An antibody Fv against a clostridial XRE family regulator

The surface this antibody covered was a patch of helices and connecting loops on an XRE family transcriptional regulator from an unclassified Clostridium. It was largely polar and charged, with a phenylalanine and a leucine among its few greasy side chains. All structures here were computed models, and all binding outcomes were predictions drawn from them.

The target, possibly one domain of the protein: MNESIIKKQVGARIKKYRQINKFTQFKLGELIDINQRQIALIESGKSYPSLSTLLKMTEVFKCNLSDLFADDLQLDEMQLKQKLKDMIENVDYENCKRLYGVIKNFINI

The starting Fv: VH: EVQLVESGAEVKKPGASVKVSCKASGYTFTKSIMHWVRQAPGQRLEWMGWIKPESGYTKYSQKFQDRVTITRDTSASTAYMELSSLRSEDTAIYYCARGGYYDDDDDDDDTITALTYWGQGTLVTVSS VL: QSALTQPASVSGSPGQSITISCTGTSSNIGGNDFVSWFQQHPGKAPKLMLYDVSKRPSGVSSRFSGSKSGNTASLTISGLQAEDEADYYCSSEDDKGKVVFGGGTKLTVL

Modelled complex:
């Protein structure tokens, strides 16, 4: 796996977490003291964030450092299905009911 | 067209404060960073700070952070720079300068982000 | 400040090429590509000539080019003309958005 691919994967994960938190690039930059231009470069894969920057992002996104390096966007179908099965194994009954409703609506069952 | 029009020249005594205004037109004021840069006679350009007009968030030069305050009025499309505790070495031309537009969208296009547009400059003279 | 270092002056004859250097640190020029170059004629506001090391704004002659190696950025002016006589400033931006200018270089066209 080459560095360019890793930069793009990490950048895409950062963008995803920023969007989930409904932050603009400027707002994220204010929260972690990074120039918006630098965040744009990181998210597009043109620049690699420092460890210090990544740690600040995990605090703001309320996630683990490993979540920013997850490569599940690169998984094949079998790997994705296996990960979905693993996720379900640790979900309690109440959240299983909620997940069932979401999945049912998504796949039109 | 983009225009930055600064307030008129000022003469001040040491220890006073000065507030220079920069009225922007020809673009959406809240979509660009506004910088303040000064140049003493015969001297180099010195960056003082910038403001993000949408939020009011600022960055200051270490040299000026204890004496400079940059603000804005978004309804008037105007940025302000106030420098306090003036000294004779603060005699300079003070420029506002706009960076390029930036896209707050997740699918960023390359844009010019450098200081493309400059005000005419405001001469501030500090005389004892 | 950790000022960017430029030569105080450079000179050249019409038609020649000249290069102006701009040396900073790993925290600015060495750390990113946020380098700009400005031309300033006497009594005028600065004019942006290059940004992001080597990009030219619309209306700037292709005679102006830029490069960077390590902590040093360079502005090259080819086919030198009389109107190129001016002061030239580099600037750099760190990853926190703070800006620093170089000391300026007076270009004389002989």
């Amino acid at each position: 796996m080459n560095e360019s691919i890793i930069k793009k994967q990490v950048g895409a994960r950062i963008k995803k977490y920023r969007q989930i938190n409904k932050f603009t690039q400027f707002k994220l930059g204010e929260l972690i003291d990074i120039n918006q231009r630098q965040i744009a470069l990181i998210e597009s894969g043109k620049s690699y964030p420092s460890l210090s920057t990544l740690l600040k992002m995990t605090e703001v996104f309320k996630c683990n450092l490993s979540d920013l390096f997850a490569d599940d966007l690169q998984l094949d179908e079998m790997q994705l299905k296996q990960k979905l099965k693993d996720m379900i194994e640790n979900v309690d009954y109440e959240n299983c009911k909620r997940l069932y409703g979401v999945i049912k609506n998504f796949i039109n069952i | 067209e983009v225009q930055l029009v600064e307030s008129g020249a000022e003469v001040k005594k040491p220890g006073a404060s000065v507030k220079v205004s920069c009225k922007a037109s020809g673009y959406t004021f809240t979509k660009s960073i506004m910088h303040w840069v000064r140049q003493a006679p015969g001297q180099r350009l010195e960056w003082m700070g910038w403001i993000k007009p949408e939020s009011g968030y600022t960055k200051y030069s270490q040299k000026f952070q204890d004496r400079v305050t940059i603000t804005r009025d978004t309804s008037a499309s105007t940025a302000y720079m106030e420098l306090s505790s003036l000294r004779s070495e603060d005699t300079a031309i003070y420029y506002c300068a706009r960076g390029g537009y930036y896209d707050d969208d997740d699918d960023d296009d390359d844009t010019i982000t450098a200081l493309t547009y400059w005000g005419q400059g405001t001469l501030v003279t500090v005389s004892s | 400040q950790s000022a960017l270092t430029q030569p105080a002056s450079v000179s050249g004859s019409p038609g020649q090429s000249i290069t102006i250097s701009c040396t900073g640190t790993s925290s600015n020029i060495g750390g990113n590509d946020f380098v700009s170059w400005f031309q300033q004629h006497p009594g005028k506001a600065p004019k942006l000539m290059l940004y992001d090391v080597s990009k030219r704004p619309s209306g700037v002659s292709s005679r102006f080019s830029g490069s960077k190696s390590g902590n040093t950025a360079s502005l090259t002016i080819s086919g030198l003309q009389a109107e190129d006589e001016a002061d030239y400033y580099c600037s750099s931006e760190d990853d926190k958005g703070k800006v620093v200018f170089g000391g300026g270089t007076k270009l004389t066209v002989l």

H: and L: mark the antibody's heavy and light chains, and residues without a prefix belong to the target. Numbering runs sequentially along each chain, not by an antibody scheme. Each candidate was made from, and compared with, the best design so far, called the parent.

At the start, the heavy chain met Phe26, Glu30 and Asp33 and reached Arg18 with its long, acidic CDR-H3. The light chain covered Asn35, Arg37, Gln38 and Leu41, and also paired with Asp33.

When H:T113Q was introduced, the predicted verdict for binding was an improvement. In CDR-H3, the threonine had rested against Arg37 and hydrogen-bonded to it. Glutamine kept the contact without the bond, so the contacts did not explain the gain. This candidate became the parent.

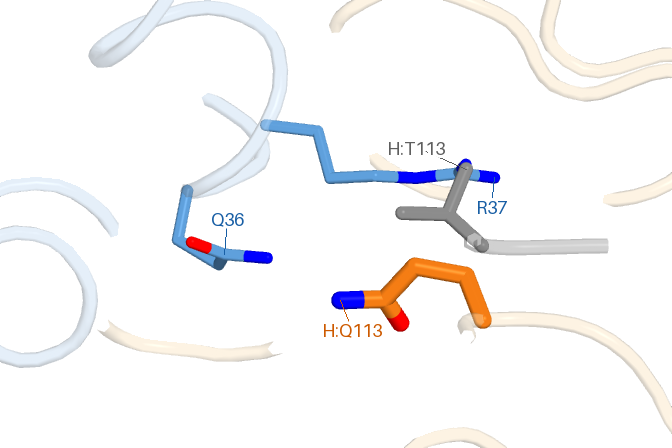
H:T113Q near Gln36 and Arg37, with the old side chain gray, the new one orange and target residues blue. In every panel, a dashed line is a polar contact in that particular model; only those that persist from model to model count as bonds in the text.

H:Y57N, H:D104F, L:F34Q and L:D95S: predicted binding deteriorated sharply against the parent. The complex could not be modelled reliably, leaving only the old contacts to go on. H:Tyr57 in CDR-H2 had lain against Glu30, L:Phe34 in CDR-L1 against Arg37 and Leu41, and L:Asp95 in CDR-L3 against Asn35 and Gln38, while H:Asp104 in CDR-H3 had grazed Thr24. Replacing two aromatic rings with amides may have removed too much packing surface.

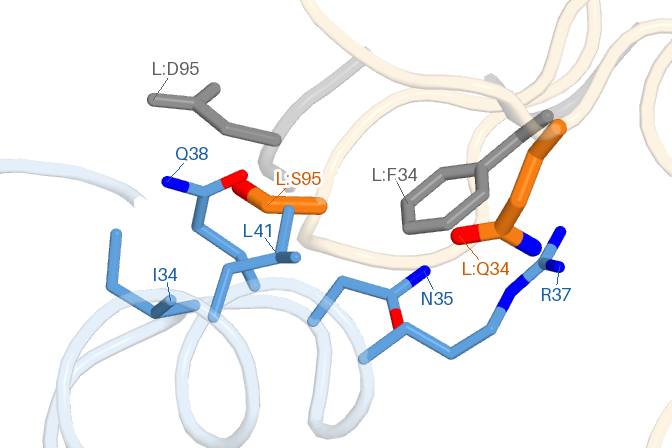
L:F34Q and L:D95S laid onto the parent's pose, near Asn35, Arg37, Gln38 and Leu41.

Modelled binding for the H:Y57R variant seemed far weaker than for the parent. Arginine might look a natural partner for Glu30, yet no dependable pose emerged. The flat tyrosine ring probably offered a fit that a flexible, charged chain could not.

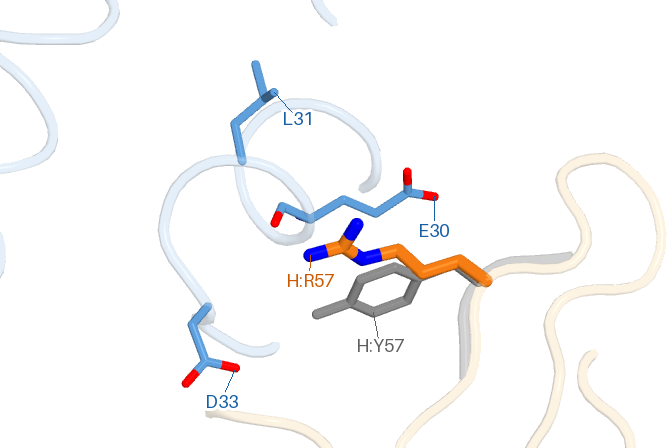
H:Y57R laid onto the parent's pose, beside Glu30, Leu31 and Asp33.

With H:D109Y, L:E93I and L:D94Q, the forecast was a large impairment. Again the binder's placement was uncertain. In CDR-L3, L:Glu93 had hydrogen-bonded to Asn35, which isoleucine's side chain cannot do, and L:Asp94 had brushed the same residue. H:Asp109 in CDR-H3 had had no consistent partner. The changes also stripped negative charge from a binder facing Arg37, another possible cost.

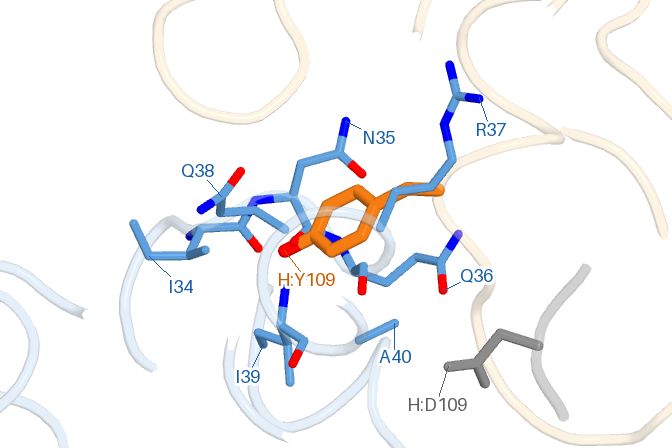
H:D109Y laid onto the parent's pose, with the target stretch from Ile34 to Ala40.

H:I112W, L:F34W and L:D95I: computed binding improved over the parent. H:Ile112 in CDR-H3 had made no lasting contact, whereas tryptophan lay against Gln36 and Arg37. L:Trp34 kept the phenylalanine's contacts with Arg37 and Leu41 and spread onto Asn35 and Gln38. L:Ile95 retained the backbone bond to Asn35 and the contact with Gln38, and added Ile34.

The pose shifted, bringing H:Tyr57 onto Phe26 and L:Asp94 into a backbone bond with Asn35, while H:Gln113 left Arg37. Broad indole rings suit the flat faces of arginine and amide groups, which may explain the gain, though no change was tested alone. All three were carried forward.

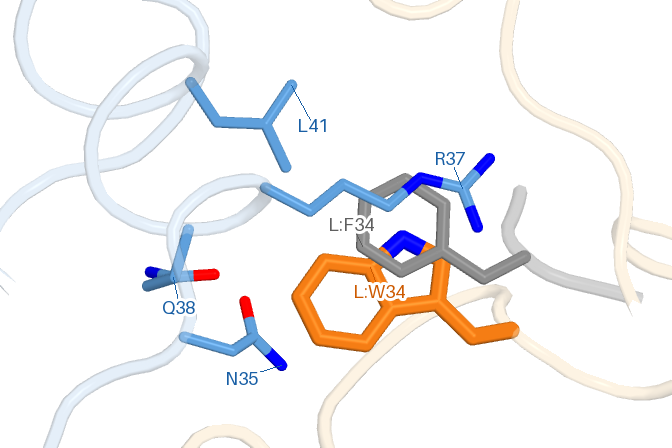
L:F34W against Asn35, Arg37, Gln38 and Leu41.

Binding for H:Y57R, now on this parent, was predicted to be far weaker. The tyrosine had been touching both Phe26 and Glu30, and with arginine the model again found no trustworthy arrangement. Added contacts elsewhere apparently could not make up for the ring.

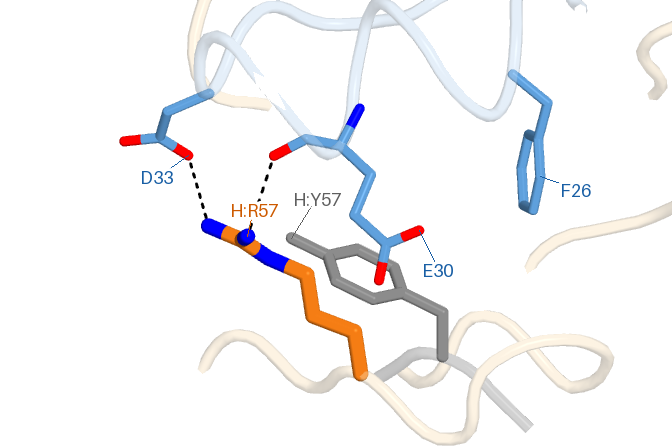
H:Y57R near Phe26, Glu30 and Asp33.

When H:I33L, H:K52N, H:Y102I and H:T111N went in, the computed verdict was an improvement. In CDR-H1, H:Leu33 reached Phe26, which the isoleucine had not reliably done. H:Asn52 in CDR-H2 and H:Ile102 in CDR-H3 kept their predecessors' contacts with that ring using smaller side chains. Position 111 of CDR-H3 stayed unengaged, and H:Asp104 loosened from Thr24. A snugger enclosure of the hydrophobic Phe26 was a plausible reason for the gain, and this set became the parent.

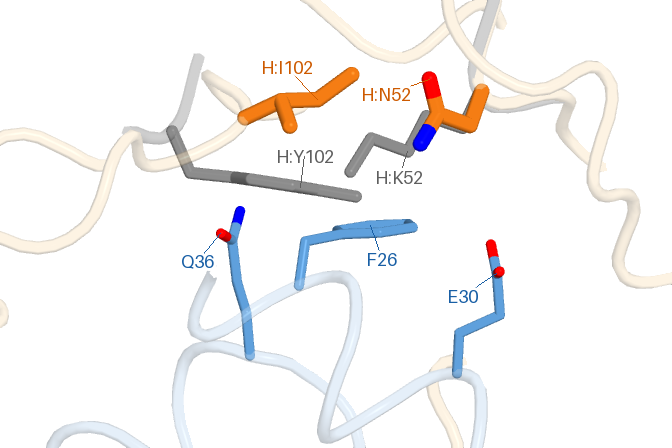
H:Y102I and H:K52N near Phe26, Glu30 and Gln36, with the old binder laid onto the new pose.

H:I102L, H:D104R, L:E93Y and L:G97D: predicted binding fell far below the parent's. The changes replaced H:Ile102 at Phe26 and L:Glu93, which bonded to Asn35. They also enlarged two residues that had only skimmed the target, H:Asp104 at Thr24 and L:Gly97 of CDR-L3 at Asn35. Without a credible pose, the cause stayed open.

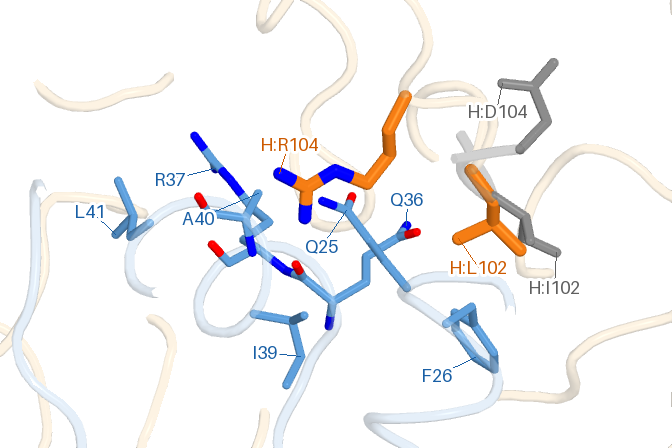
H:I102L and H:D104R laid onto the parent's pose, near Gln25, Phe26, Gln36 and Arg37.

Modelled binding for the H:Y57N, H:D103H and H:D104Q variant seemed weaker than for the parent. H:Asn57 stayed against Glu30 and hydrogen-bonded to it, and H:Asn52 gained a bond there too. In CDR-H3, H:His103 kept the aspartate's backbone bond to Gln36 and added packing, while H:Gln104 traded a faint touch on Thr24 for one on Gln25. These contacts did not account for the drop; losing the ring or the acidic charges might have.

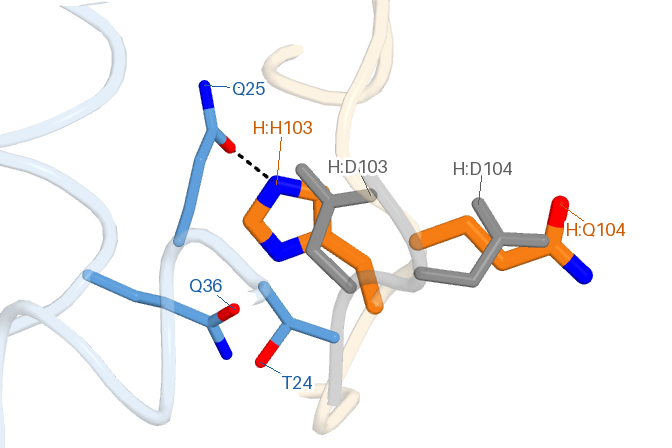
H:D103H and H:D104Q near Thr24, Gln25 and Gln36.

With H:Y101R, H:D104V, H:D105S and L:G97D, the predicted result was a severe impairment. In CDR-H3, H:Arg101 and H:Val104 formed backbone bonds with Gln36 where there had been only glancing target contacts, but H:Ser105 gave up the aspartate's salt bridge to Arg18. L:Asp97 bonded to Asn35, while L:Asp94 lost its bond there and L:Ile95 left Ile34. Replacing glycine may have disturbed CDR-L3, and no acid took over at Arg18.

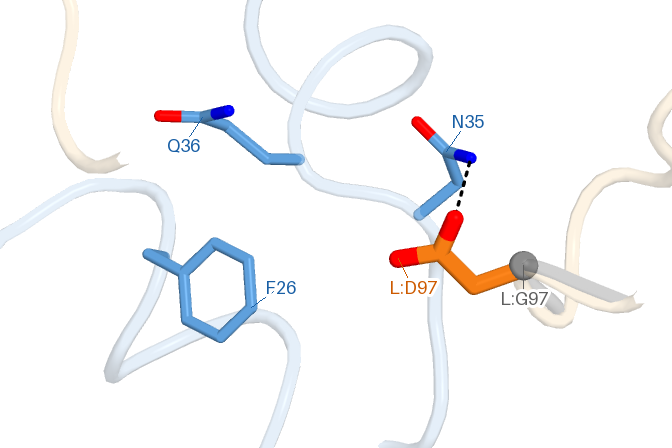
L:G97D with Phe26, Asn35 and Gln36.

H:N52R, H:I102Y, H:W112I and L:W34F: computed binding deteriorated against the parent. H:Arg52 and H:Tyr102 still met Phe26, adding a salt bridge to Glu30 and contact with Gln36, respectively. However, H:Ile112 lost the tryptophan's hold on Gln36, Arg37 and Ala40, and L:Phe34 covered only Arg37 and Leu41. The pose moved, and H:Trp50 of CDR-H2 left Phe26. The new salt bridge seemed a poor exchange for so much aromatic surface.

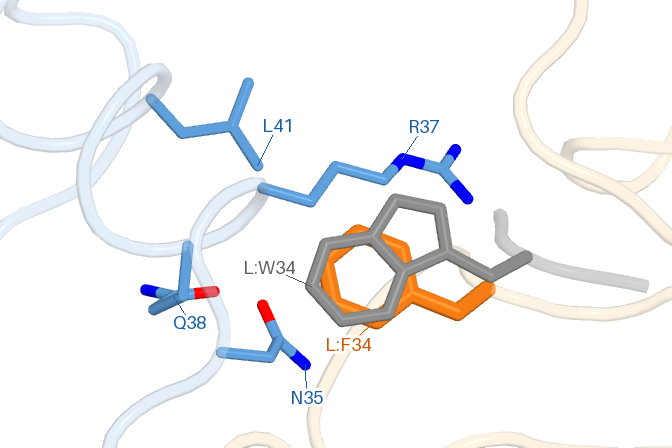
L:W34F beside Asn35, Arg37, Gln38 and Leu41.

Binding for the H:Y57R, H:I102E, H:W112L and L:W34F variant was expected to be much weaker than the parent's. H:Arg57 lay against Glu30 without forming a salt bridge. H:Glu102 hydrogen-bonded to Thr24 and the backbone of Gln25 and Phe26, but put a charge beside the hydrophobic ring. As the pose shifted, H:Trp50 and H:Asn52 lost Phe26. H:Leu112 found no stable partner, and L:Phe34 fell short of Asn35. Once more, polar gains appeared not to replace lost packing.

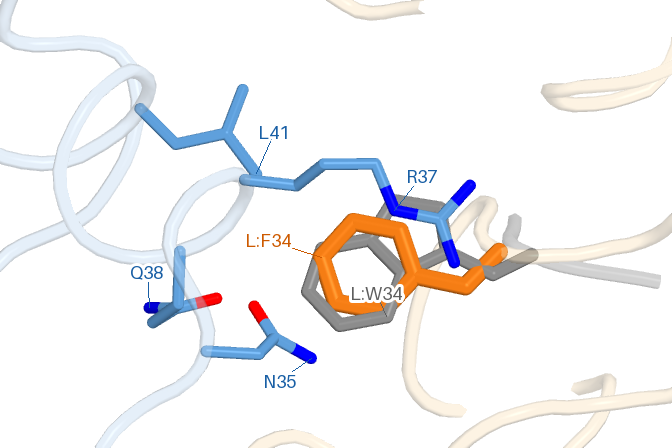
L:W34F near Asn35, Arg37, Gln38 and Leu41.

When H:D104R, H:D109N and L:D52G were introduced, the modelled verdict was a large impairment. Glycine erased the salt bridge from L:Asp52 in CDR-L2 to Arg37. H:Arg104 gained a backbone bond to Gln36, and H:Asn109, like the aspartate, remained marginal near Arg37. Elsewhere, H:Asp103 and H:Trp112 lost Gln36, and L:Glu93 lost Asn35. Every change made the binder more positive, which probably suited this arginine-bearing surface poorly.

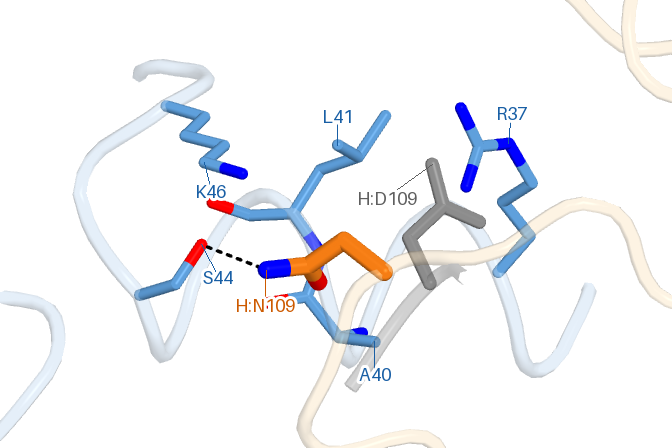
H:D109N near Arg37, Ala40, Leu41, Ser44 and Lys46.

H:W50V, H:D104H, H:W112D and L:W34Q: predicted binding dropped steeply from the parent's. H:Val50 no longer reached Phe26, H:Asn52 slipped off it too, and H:His104 was unengaged. H:Asp112 only grazed Arg37, despite the complementary charge. L:Gln34 bonded to Asn35 and stayed on Arg37 but gave up Gln38 and Leu41. Removing the tryptophans likely thinned the packing around both Phe26 and Arg37.

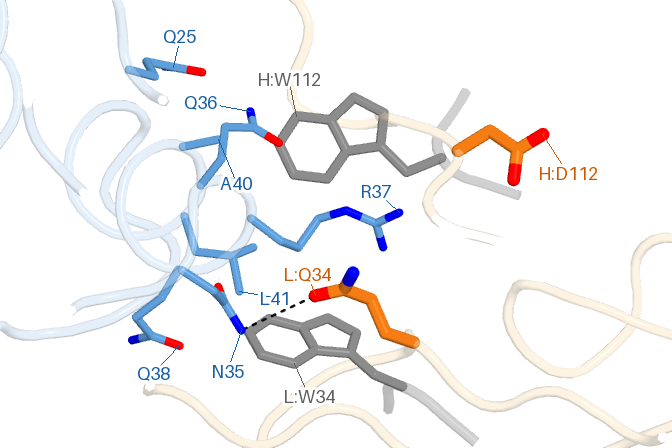
L:W34Q and H:W112D near Asn35, Gln36, Arg37, Gln38, Ala40 and Leu41.

Computed binding for the H:D105K variant seemed stronger than for the parent. The lysine gave up the aspartate's salt bridge to Arg18 and made a backbone bond with Gln25. Neighbouring H:Asp104 took over that bridge and settled against Thr24, and H:Ile102 gained a backbone bond to Gln36. Breaking up the run of aspartates may have eased repulsion within CDR-H3 and let it sit better. Unlike the earlier serine candidate, this one left H:Asp104 available for Arg18. It became the parent.

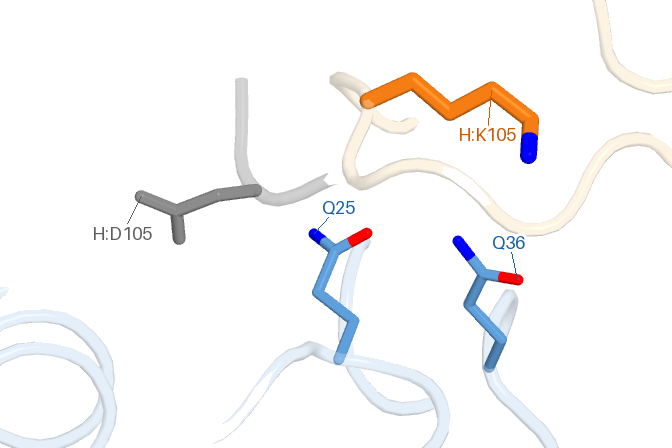
H:D105K near Gln25 and Gln36, with the old binder laid onto the new pose.

With H:L33P, H:N52Y and H:K59R, the prediction was a large impairment. H:Pro33 lost the leucine's contact with Phe26, although H:Tyr52 still met that ring and H:Arg59 in CDR-H2 preserved the salt bridge to Asp33. CDR-H3 lost its backbone bonds to Gln36 and its bridge to Arg18. The rigid proline or bulkier tyrosine may have unsettled the neighbouring loop.

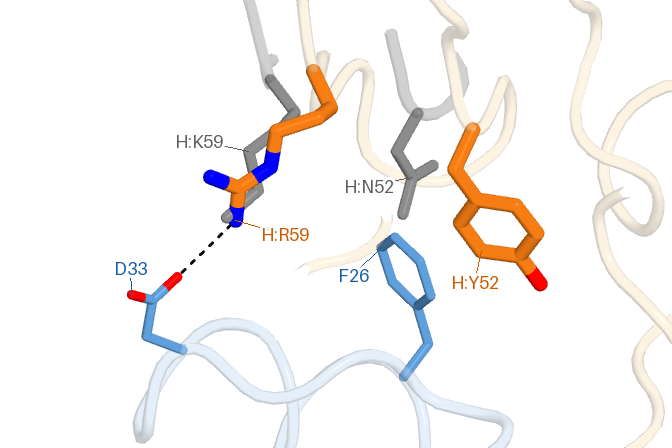
H:N52Y and H:K59R with Phe26 and Asp33.

The best design overall was the H:D105K candidate, which had a confidently modelled interface and was predicted to bind far better than the start. It also carried H:I33L, H:K52N, H:Y102I, H:T111N, H:I112W, H:T113Q, L:F34W and L:D95I.

Its sequence: VH: EVQLVESGAEVKKPGASVKVSCKASGYTFTKSLMHWVRQAPGQRLEWMGWINPESGYTKYSQKFQDRVTITRDTSASTAYMELSSLRSEDTAIYYCARGGYIDDKDDDDDNWQALTYWGQGTLVTVSS VL: QSALTQPASVSGSPGQSITISCTGTSSNIGGNDWVSWFQQHPGKAPKLMLYDVSKRPSGVSSRFSGSKSGNTASLTISGLQAEDEADYYCSSEDIKGKVVFGGGTKLTVL

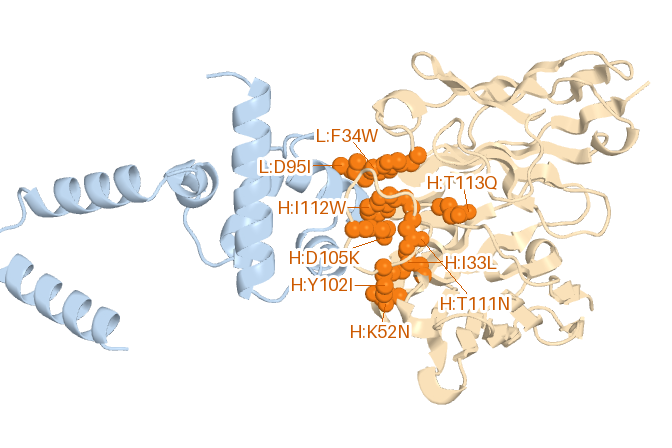
The final complex, with the target pale blue, the binder pale orange and side chains that differ from the start as orange spheres.

The predictions favored close packing around two target residues. Phe26 was best surrounded by uncharged side chains: H:Leu33, H:Trp50, H:Asn52, H:Tyr57 and H:Ile102. Arg37 and its neighbours favored the broad rings of H:Trp112 and L:Trp34, with L:Ile95 against Gln38 and the acid L:Asp52 answering the charge.

Around these, the favored design paired H:Asp104 with Arg18, H:Asp107 with Lys46, and H:Lys59 and L:Lys96 with Asp33. L:Glu93 and the CDR-L3 backbone held Asn35, while the CDR-H3 backbone bonded to Gln25 and Gln36, with lysine preferred over aspartate at H:105.

The clearest thing to avoid was arginine at H:57, which was predicted to fail even on its own. Evidence from combined changes also argued against shrinking the tryptophans, replacing L:Asp52, L:Glu93 or H:Asp104, and adding a side chain at L:Gly97. On this surface, the models did not favor giving up aromatic packing for an extra hydrogen bond or salt bridge.